# Tuning a minibinder against ribosomal protein uS19

Our target was small ribosomal subunit protein uS19 from Koribacter versatilis: MRSQKKGPFIDTHVLAKIEDMNNRNEKKVVRTWSRRSTIIPEMVGHTLAVHNGKKFIPVYVTENMVGHKLGEFSFTRQFKGHSVKAATETAAKPAR

We began with this 90-residue minibinder: GIYRVRYKEVFEIFREEAVETATITFKNGKTREAVLIYDPENDALDPYDLEKLIQEGVVLEPIEFKYKDVKSIEFEYKGFIYEIKFKEEQ

Computed backbone of the complex, before any changes:
Amino acid sequence: MRSQKKGPFIDTHVLAKIEDMNNRNEKKVVRTWSRRSTIIPEMVGHTLAVHNGKKFIPVYVTENMVGHKLGEFSFTRQFKGHSVKAATETAAKPAR
Amino acid sequence: GIYRVRYKEVFEIFREEAVETATITFKNGKTREAVLIYDPENDALDPYDLEKLIQEGVVLEPIEFKYKDVKSIEFEYKGFIYEIKFKEEQ
């Protein structure tokens, strides 16, 4: 039995979603507050929206990011972007 | 069949998860693909350019657009295609 403190930390909610998407061969965006989670190879090619203390910032995981923490790529910014707010009509139809 | 949905129902989707791909169609006929991410501070959806995100790994700036220039934003969620249209403002 060895120290779990020294192993890579990854939030179980993040890990579970990544594993599910990889098993289904799907690319979905995972939202998370877990800036402490270590980027693992299974995340490569996925987009994670990582909270920076104010909003979620999309991070597309590449191989050179493996081993780093998610929070290292979720930078703080002051820039305001355009937002989708008062849509006048919202509709849905079957995709097929 | 087209089903009308309330604006709040669309936002509930994004409060639980981000949609991986949305298509912004501009009135001039051009399109851009974006990831839509909910901004809880402003209760709004921020579109991030998908091609730039894949190329650069991180996109800090949402796509800039004027509502009057956008014909629609479409995304697929759980078997349905949702369409968002903007009301023009003076």

Let's start with the site. The binder covered a largely hydrophobic target strand from Phe56 to Tyr60, along with nearby Val29, Phe73 and Phe75. It also followed the target's tail from Phe79 to Ala95, often through backbone hydrogen bonds. Every structure and binding change you'll meet here was computed, not measured.

## Val58Ile

The Val58Ile change seemed to hurt predicted binding. Val58, in a binder loop, had rested against target Val59 and Phe73. Isoleucine adds just one carbon, but this candidate could not be placed reliably on the target, so the cause stayed unclear. We kept the starting design.

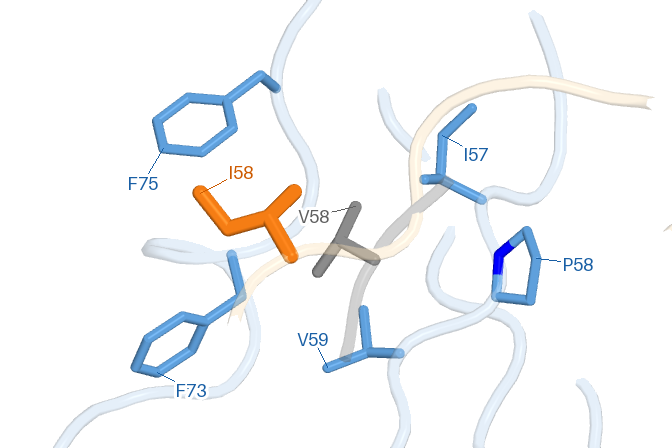
Val58Ile near target Val59, Phe73 and Phe75, with the old side chain gray, the new one orange and the target's residues blue. The close-ups each come from a single predicted structure, whose polar contacts are dashed; some don't hold up in repeat predictions, and the text doesn't count them.

## Phe11Glu

For Phe11Glu, the predicted binding outlook was neutral. Phe11, in the binder's first helix, had leaned on target Val84 and Lys85, while glutamate found no lasting partner. Binder Tyr7 picked up target Val84 and Thr90, perhaps compensating. The mutation was set aside.

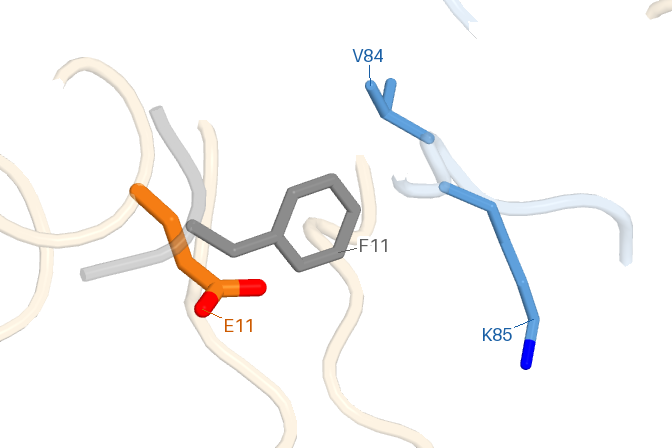
Phe11Glu beside target Val84 and Lys85.

## Ile54Lys and Val58Ile

The candidate with Ile54Lys and Val58Ile was predicted to bind more strongly, and became the best design so far. Lys54, in the binder's second helix, still lay against target Tyr60, while Ile58 reached target Phe75 as well as Val59 and Phe73. Since Val58Ile alone had lost ground, lysine apparently made the difference, perhaps by offering the ring a hydrocarbon stem while its charge faced water.

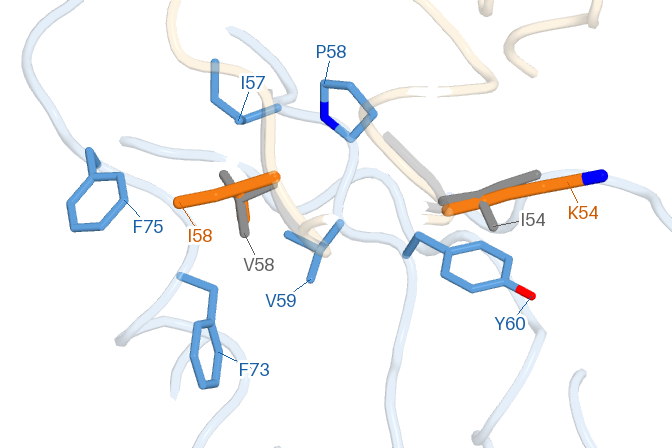
Ile54Lys and Val58Ile with target Val59, Tyr60, Phe73 and Phe75.

## Asp43Asn and Ala44Gly

With Asp43Asn and Ala44Gly in place, computed binding roughly matched the best design so far. In the binder's third strand, Asp43 had lacked a stable partner and Ala44 had touched target Lys85. Both replacements merely grazed the tail around target Val84, and we moved on without them.

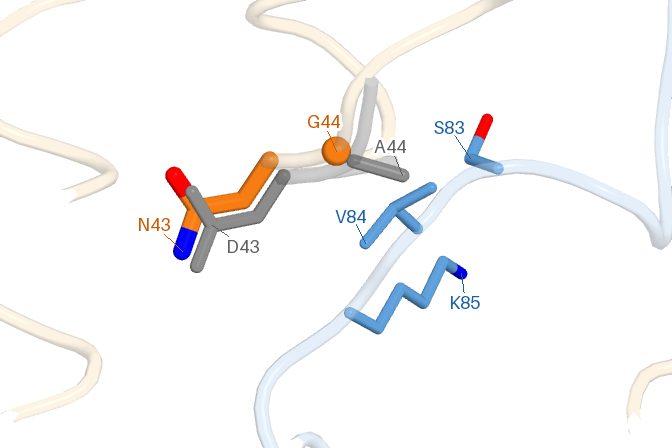
Asp43Asn and Ala44Gly alongside target Ser83, Val84 and Lys85.

## Ala44Gly

If tested alone, Ala44Gly was expected to come out level with the best design so far. Removing the methyl group traded packing on target Lys85 for glancing contact with Ser83 and Val84, suggesting that the methyl contributed little. This candidate was not kept.

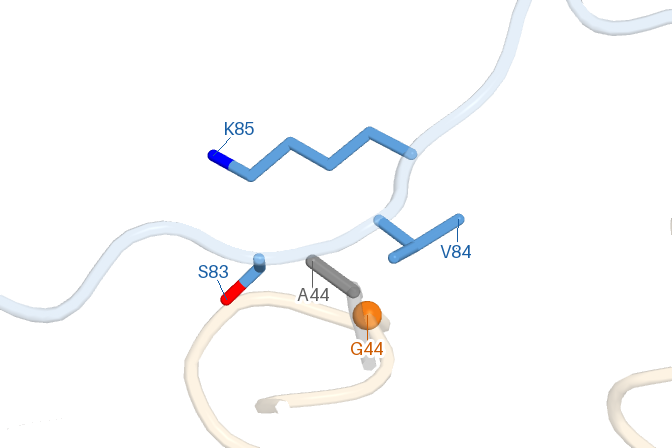
Ala44Gly next to target Ser83, Val84 and Lys85.

## Glu17Met and Ala44Gly

So here was the deal with Glu17Met plus Ala44Gly: predicted binding improved, and both were carried forward. Glycine alone had been neutral, which pointed to Met17 in the binder's first helix, at least in this pairing. Yet methionine only brushed target Arg31, as glutamate had, and Gly44 only skimmed the tail. Those contacts left the gain unexplained.

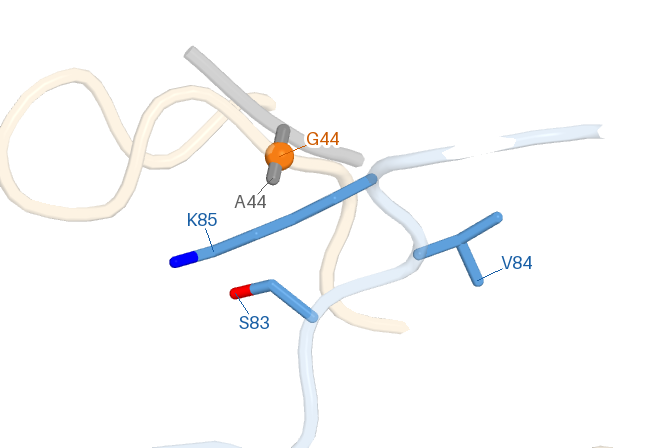
Ala44Gly from this pair, with target Ser83, Val84 and Lys85.

## Ile2Leu and Phe65Tyr

Ile2Leu with Phe65Tyr seemed to do nothing for modelled binding. Near the binder's amino terminus, Leu2 settled onto target Ala91, which isoleucine had only grazed. Meanwhile, loop residue Tyr65 lost phenylalanine's packing and backbone hydrogen bond with target His82. The effects may have cancelled, and neither mutation stayed.

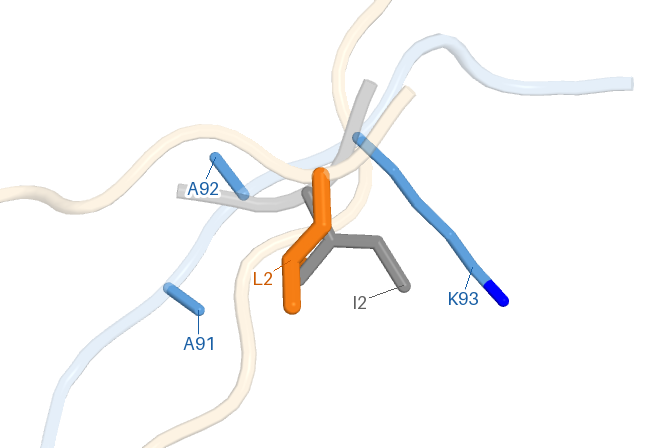
Ile2Leu near target Ala91, Ala92 and Lys93.

## Ile37Ala and Phe65Tyr

The computed outlook for Ile37Ala with Phe65Tyr was neutral. Shortening Ile37, in the binder's second strand, largely withdrew it from target Phe56 and Pro58. Tyr65 kept the backbone bond to target His82 but lost the packing. New contacts between the binder's first helix and target Ala86 may have compensated. We left both out.

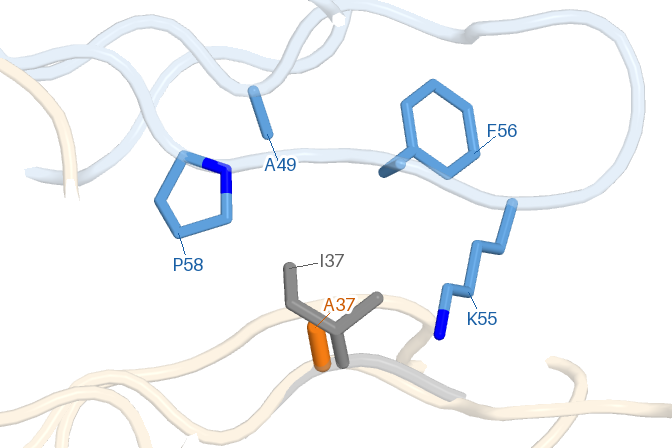
Ile37Ala facing target Ala49, Lys55, Phe56 and Pro58.

## Val19Asn and Lys85Glu

The candidate carrying Val19Asn and Lys85Glu was predicted to bind less strongly, and was dropped. Val19, in the binder's first strand, had nestled among target Val29, Arg31, Ala49 and Phe56; polar asparagine lost Phe56. In the binder's fifth strand, Glu85 lost a backbone bond to target Thr88 and brought negative charge beside target Glu89. Either mutation could have been responsible.

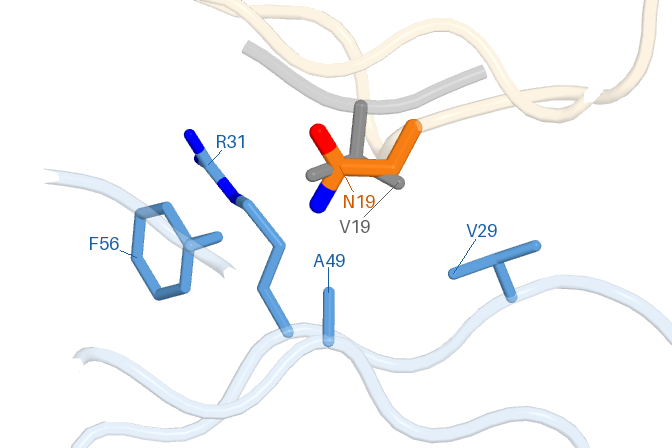
Val19Asn among target Val29, Arg31, Ala49 and Phe56.

## Asp46Lys and Leu60Lys

With Asp46Lys and Leu60Lys in place, modelled binding was weaker than for the best design so far. Asp46, in the binder's third strand, had formed a salt bridge with target Lys55. Lysine put like charges together, plausibly outweighing new hydrogen bonds to the target backbone at Lys80 and Gly81. Binder loop residue Lys60 kept target Phe75 and added Phe79, but its effect could not be separated. Both were discarded.

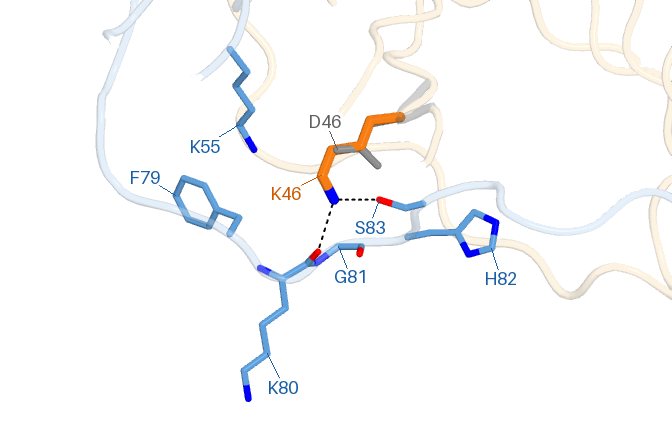
Asp46Lys with target Lys55, Lys80, Gly81 and Ser83.

## Lys54Val and Ile84Thr

In a test, Lys54Val with Ile84Thr was expected to tie with the best design so far. Val54 maintained contact with target Tyr60. Thr84, in the binder's fifth strand, still touched target Ala87 and added a hydrogen bond to Thr90. One mutation might have masked the other, and neither was adopted.

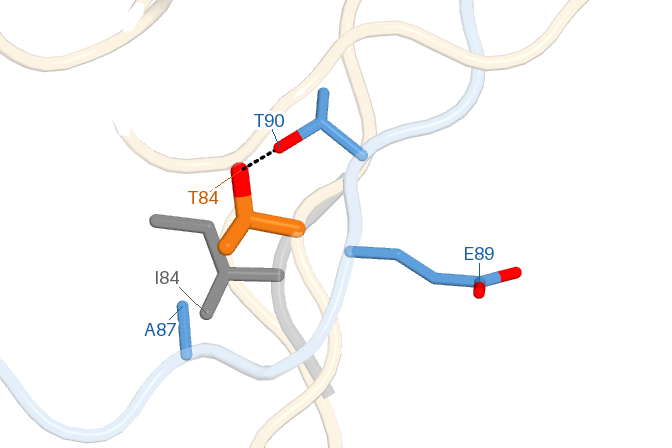
Ile84Thr beside target Ala87, Glu89 and Thr90.

## Lys54Ile

Here was the story with Lys54Ile: predicted binding got worse, so lysine stayed. Both side chains touched target Tyr60, but with isoleucine the binder's third strand lost hydrogen bonds to target Lys55, Ser83 and Val84. Lysine's advantage may therefore have been indirect.

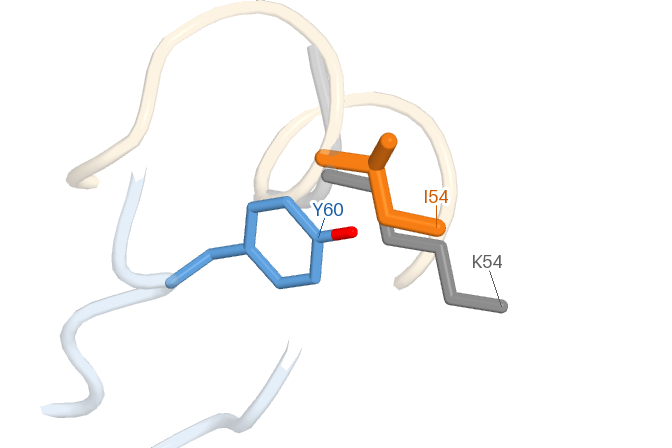
Lys54Ile against target Tyr60.

## Ile58Val and Glu64Leu

Ile58Val with Glu64Leu seemed to leave computed binding unchanged. Val58 retained target Val59 and Phe75 and added Phe73. Further along that binder loop, Leu64 met target His82, where glutamate had made no consistent contact. Binder Val5 lost its hold on target Thr90, possibly offsetting those gains. We kept neither.

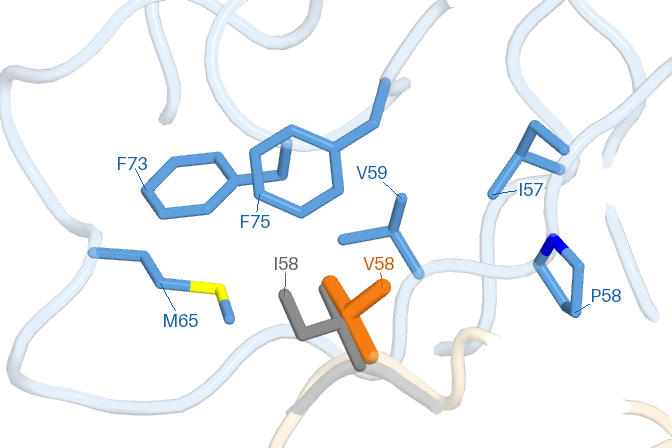
Ile58Val among target Val59, Met65, Phe73 and Phe75.

## Ile58Leu

For Ile58Leu, the predicted outlook was strongly negative, and isoleucine stayed. Notice that leucine touched more of the target, adding Met65 and Phe73 to Val59 and Phe75. Elsewhere, though, binder Asp46 lost its salt bridge to target Lys55, and binder Ile37 left target Phe56. Moving the side chain's branch point may have shifted the surrounding interface.

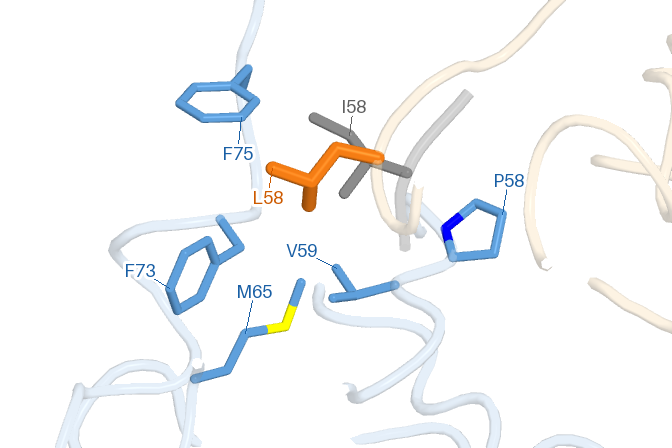
Ile58Leu with target Val59, Met65, Phe73 and Phe75.

## Thr21Ile

The Thr21Ile candidate was predicted to bind more tightly, and became the best design so far. Threonine, in the binder's first strand, had hardly reached target Val29, whereas isoleucine packed against it. A larger, wholly nonpolar side chain probably suited that valine while preserving the beta branching that strands favor.

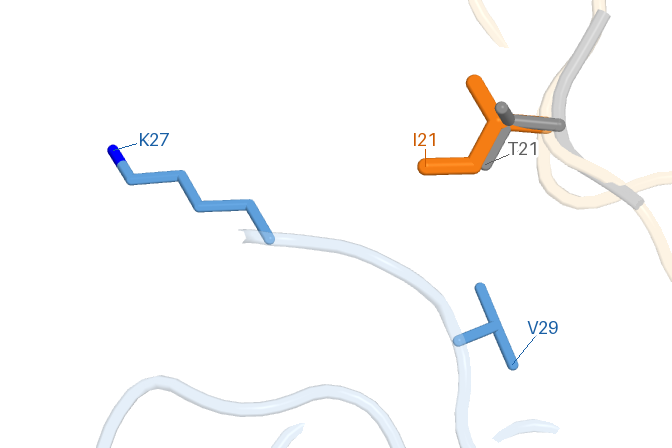
Thr21Ile near target Lys27 and Val29.

## Asp43Val and Gly57Val

With Asp43Val and Gly57Val in place, predicted binding was far weaker, and both were rejected. In the best design so far, Asp43 and Gly57 had made backbone hydrogen bonds with target Val84 and Tyr60, respectively. Valine may not have tolerated the loop shape that glycine allowed, but no dependable bound arrangement emerged, and neither mutation could be singled out.

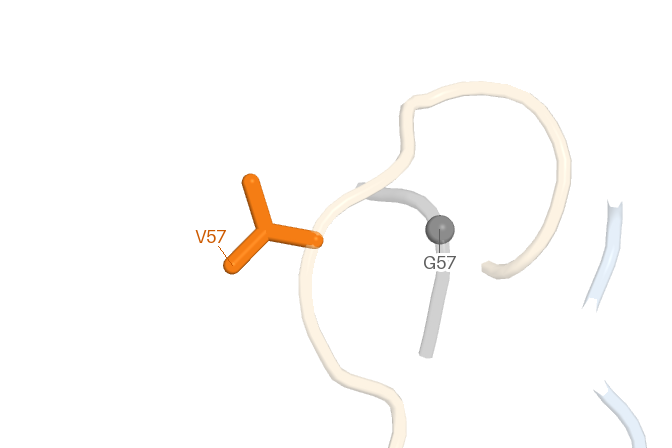
Gly57Val with the old binder overlaid on the new pose, and no target residue within drawing range.

## Phe11Leu and Ile58Val

If tested, Phe11Leu with Ile58Val was expected to trail the best design so far, though with some doubt. Leu11 only skimmed target Val84 and Lys85, where phenylalanine had packed. Val58 kept target Phe73 and Phe75 and added Val59, but binder Glu61 and Pro62 slipped off target Phe79. Since Phe11Glu had been neutral, losing the ring was an incomplete explanation. Neither mutation was retained.

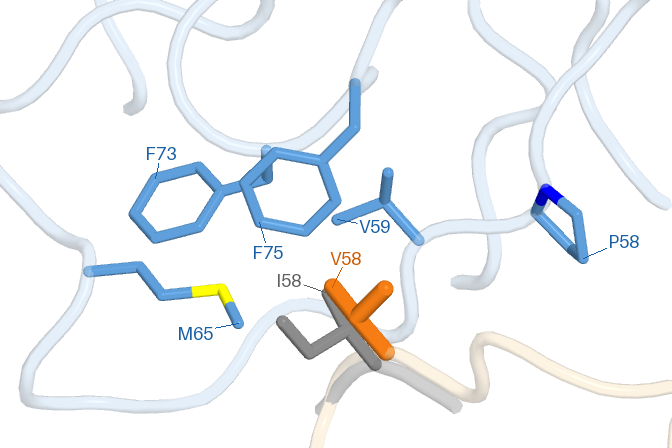
Ile58Val beside target Pro58, Val59, Phe73 and Phe75.

## What this target wanted

The best design overall carried Glu17Met, Thr21Ile, Ala44Gly, Ile54Lys and Val58Ile: GIYRVRYKEVFEIFREMAVEIATITFKNGKTREAVLIYDPENDGLDPYDLEKLKQEGIVLEPIEFKYKDVKSIEFEYKGFIYEIKFKEEQ

Its predicted binding was far better than the starting design's, with moderate confidence in the modelled interface.

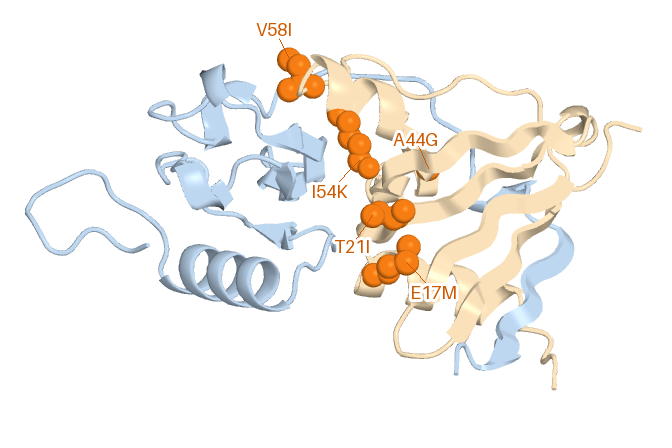
The whole final complex, with the target pale blue, the binder pale orange and the mutated side chains as orange spheres.

So what should you take away? The predictions favored nonpolar binder side chains on the target's hydrophobic face: Val19 and Ile21 around target Val29, and Ile58 against target Phe73 and Phe75. At binder position 58, isoleucine succeeded alongside Lys54, valine gave mixed results in pairs, and leucine fared far worse. Lysine beat isoleucine beside target Tyr60, and Met17 was favored near target Arg31 when paired with Gly44.

Along the target's tail, the modelled grip relied largely on backbone pairing, including binder residues 3, 5, 79, 81, 83 and 85. Side-chain changes facing that tail mostly made little difference.

Finally, with the caution that these came from paired mutations, the predictions favored keeping binder Asp46 opposite target Lys55 and binder Gly57 beside target Tyr60. They argued against a polar residue at binder position 19, and against placing like charges next to target Lys55 or Glu89.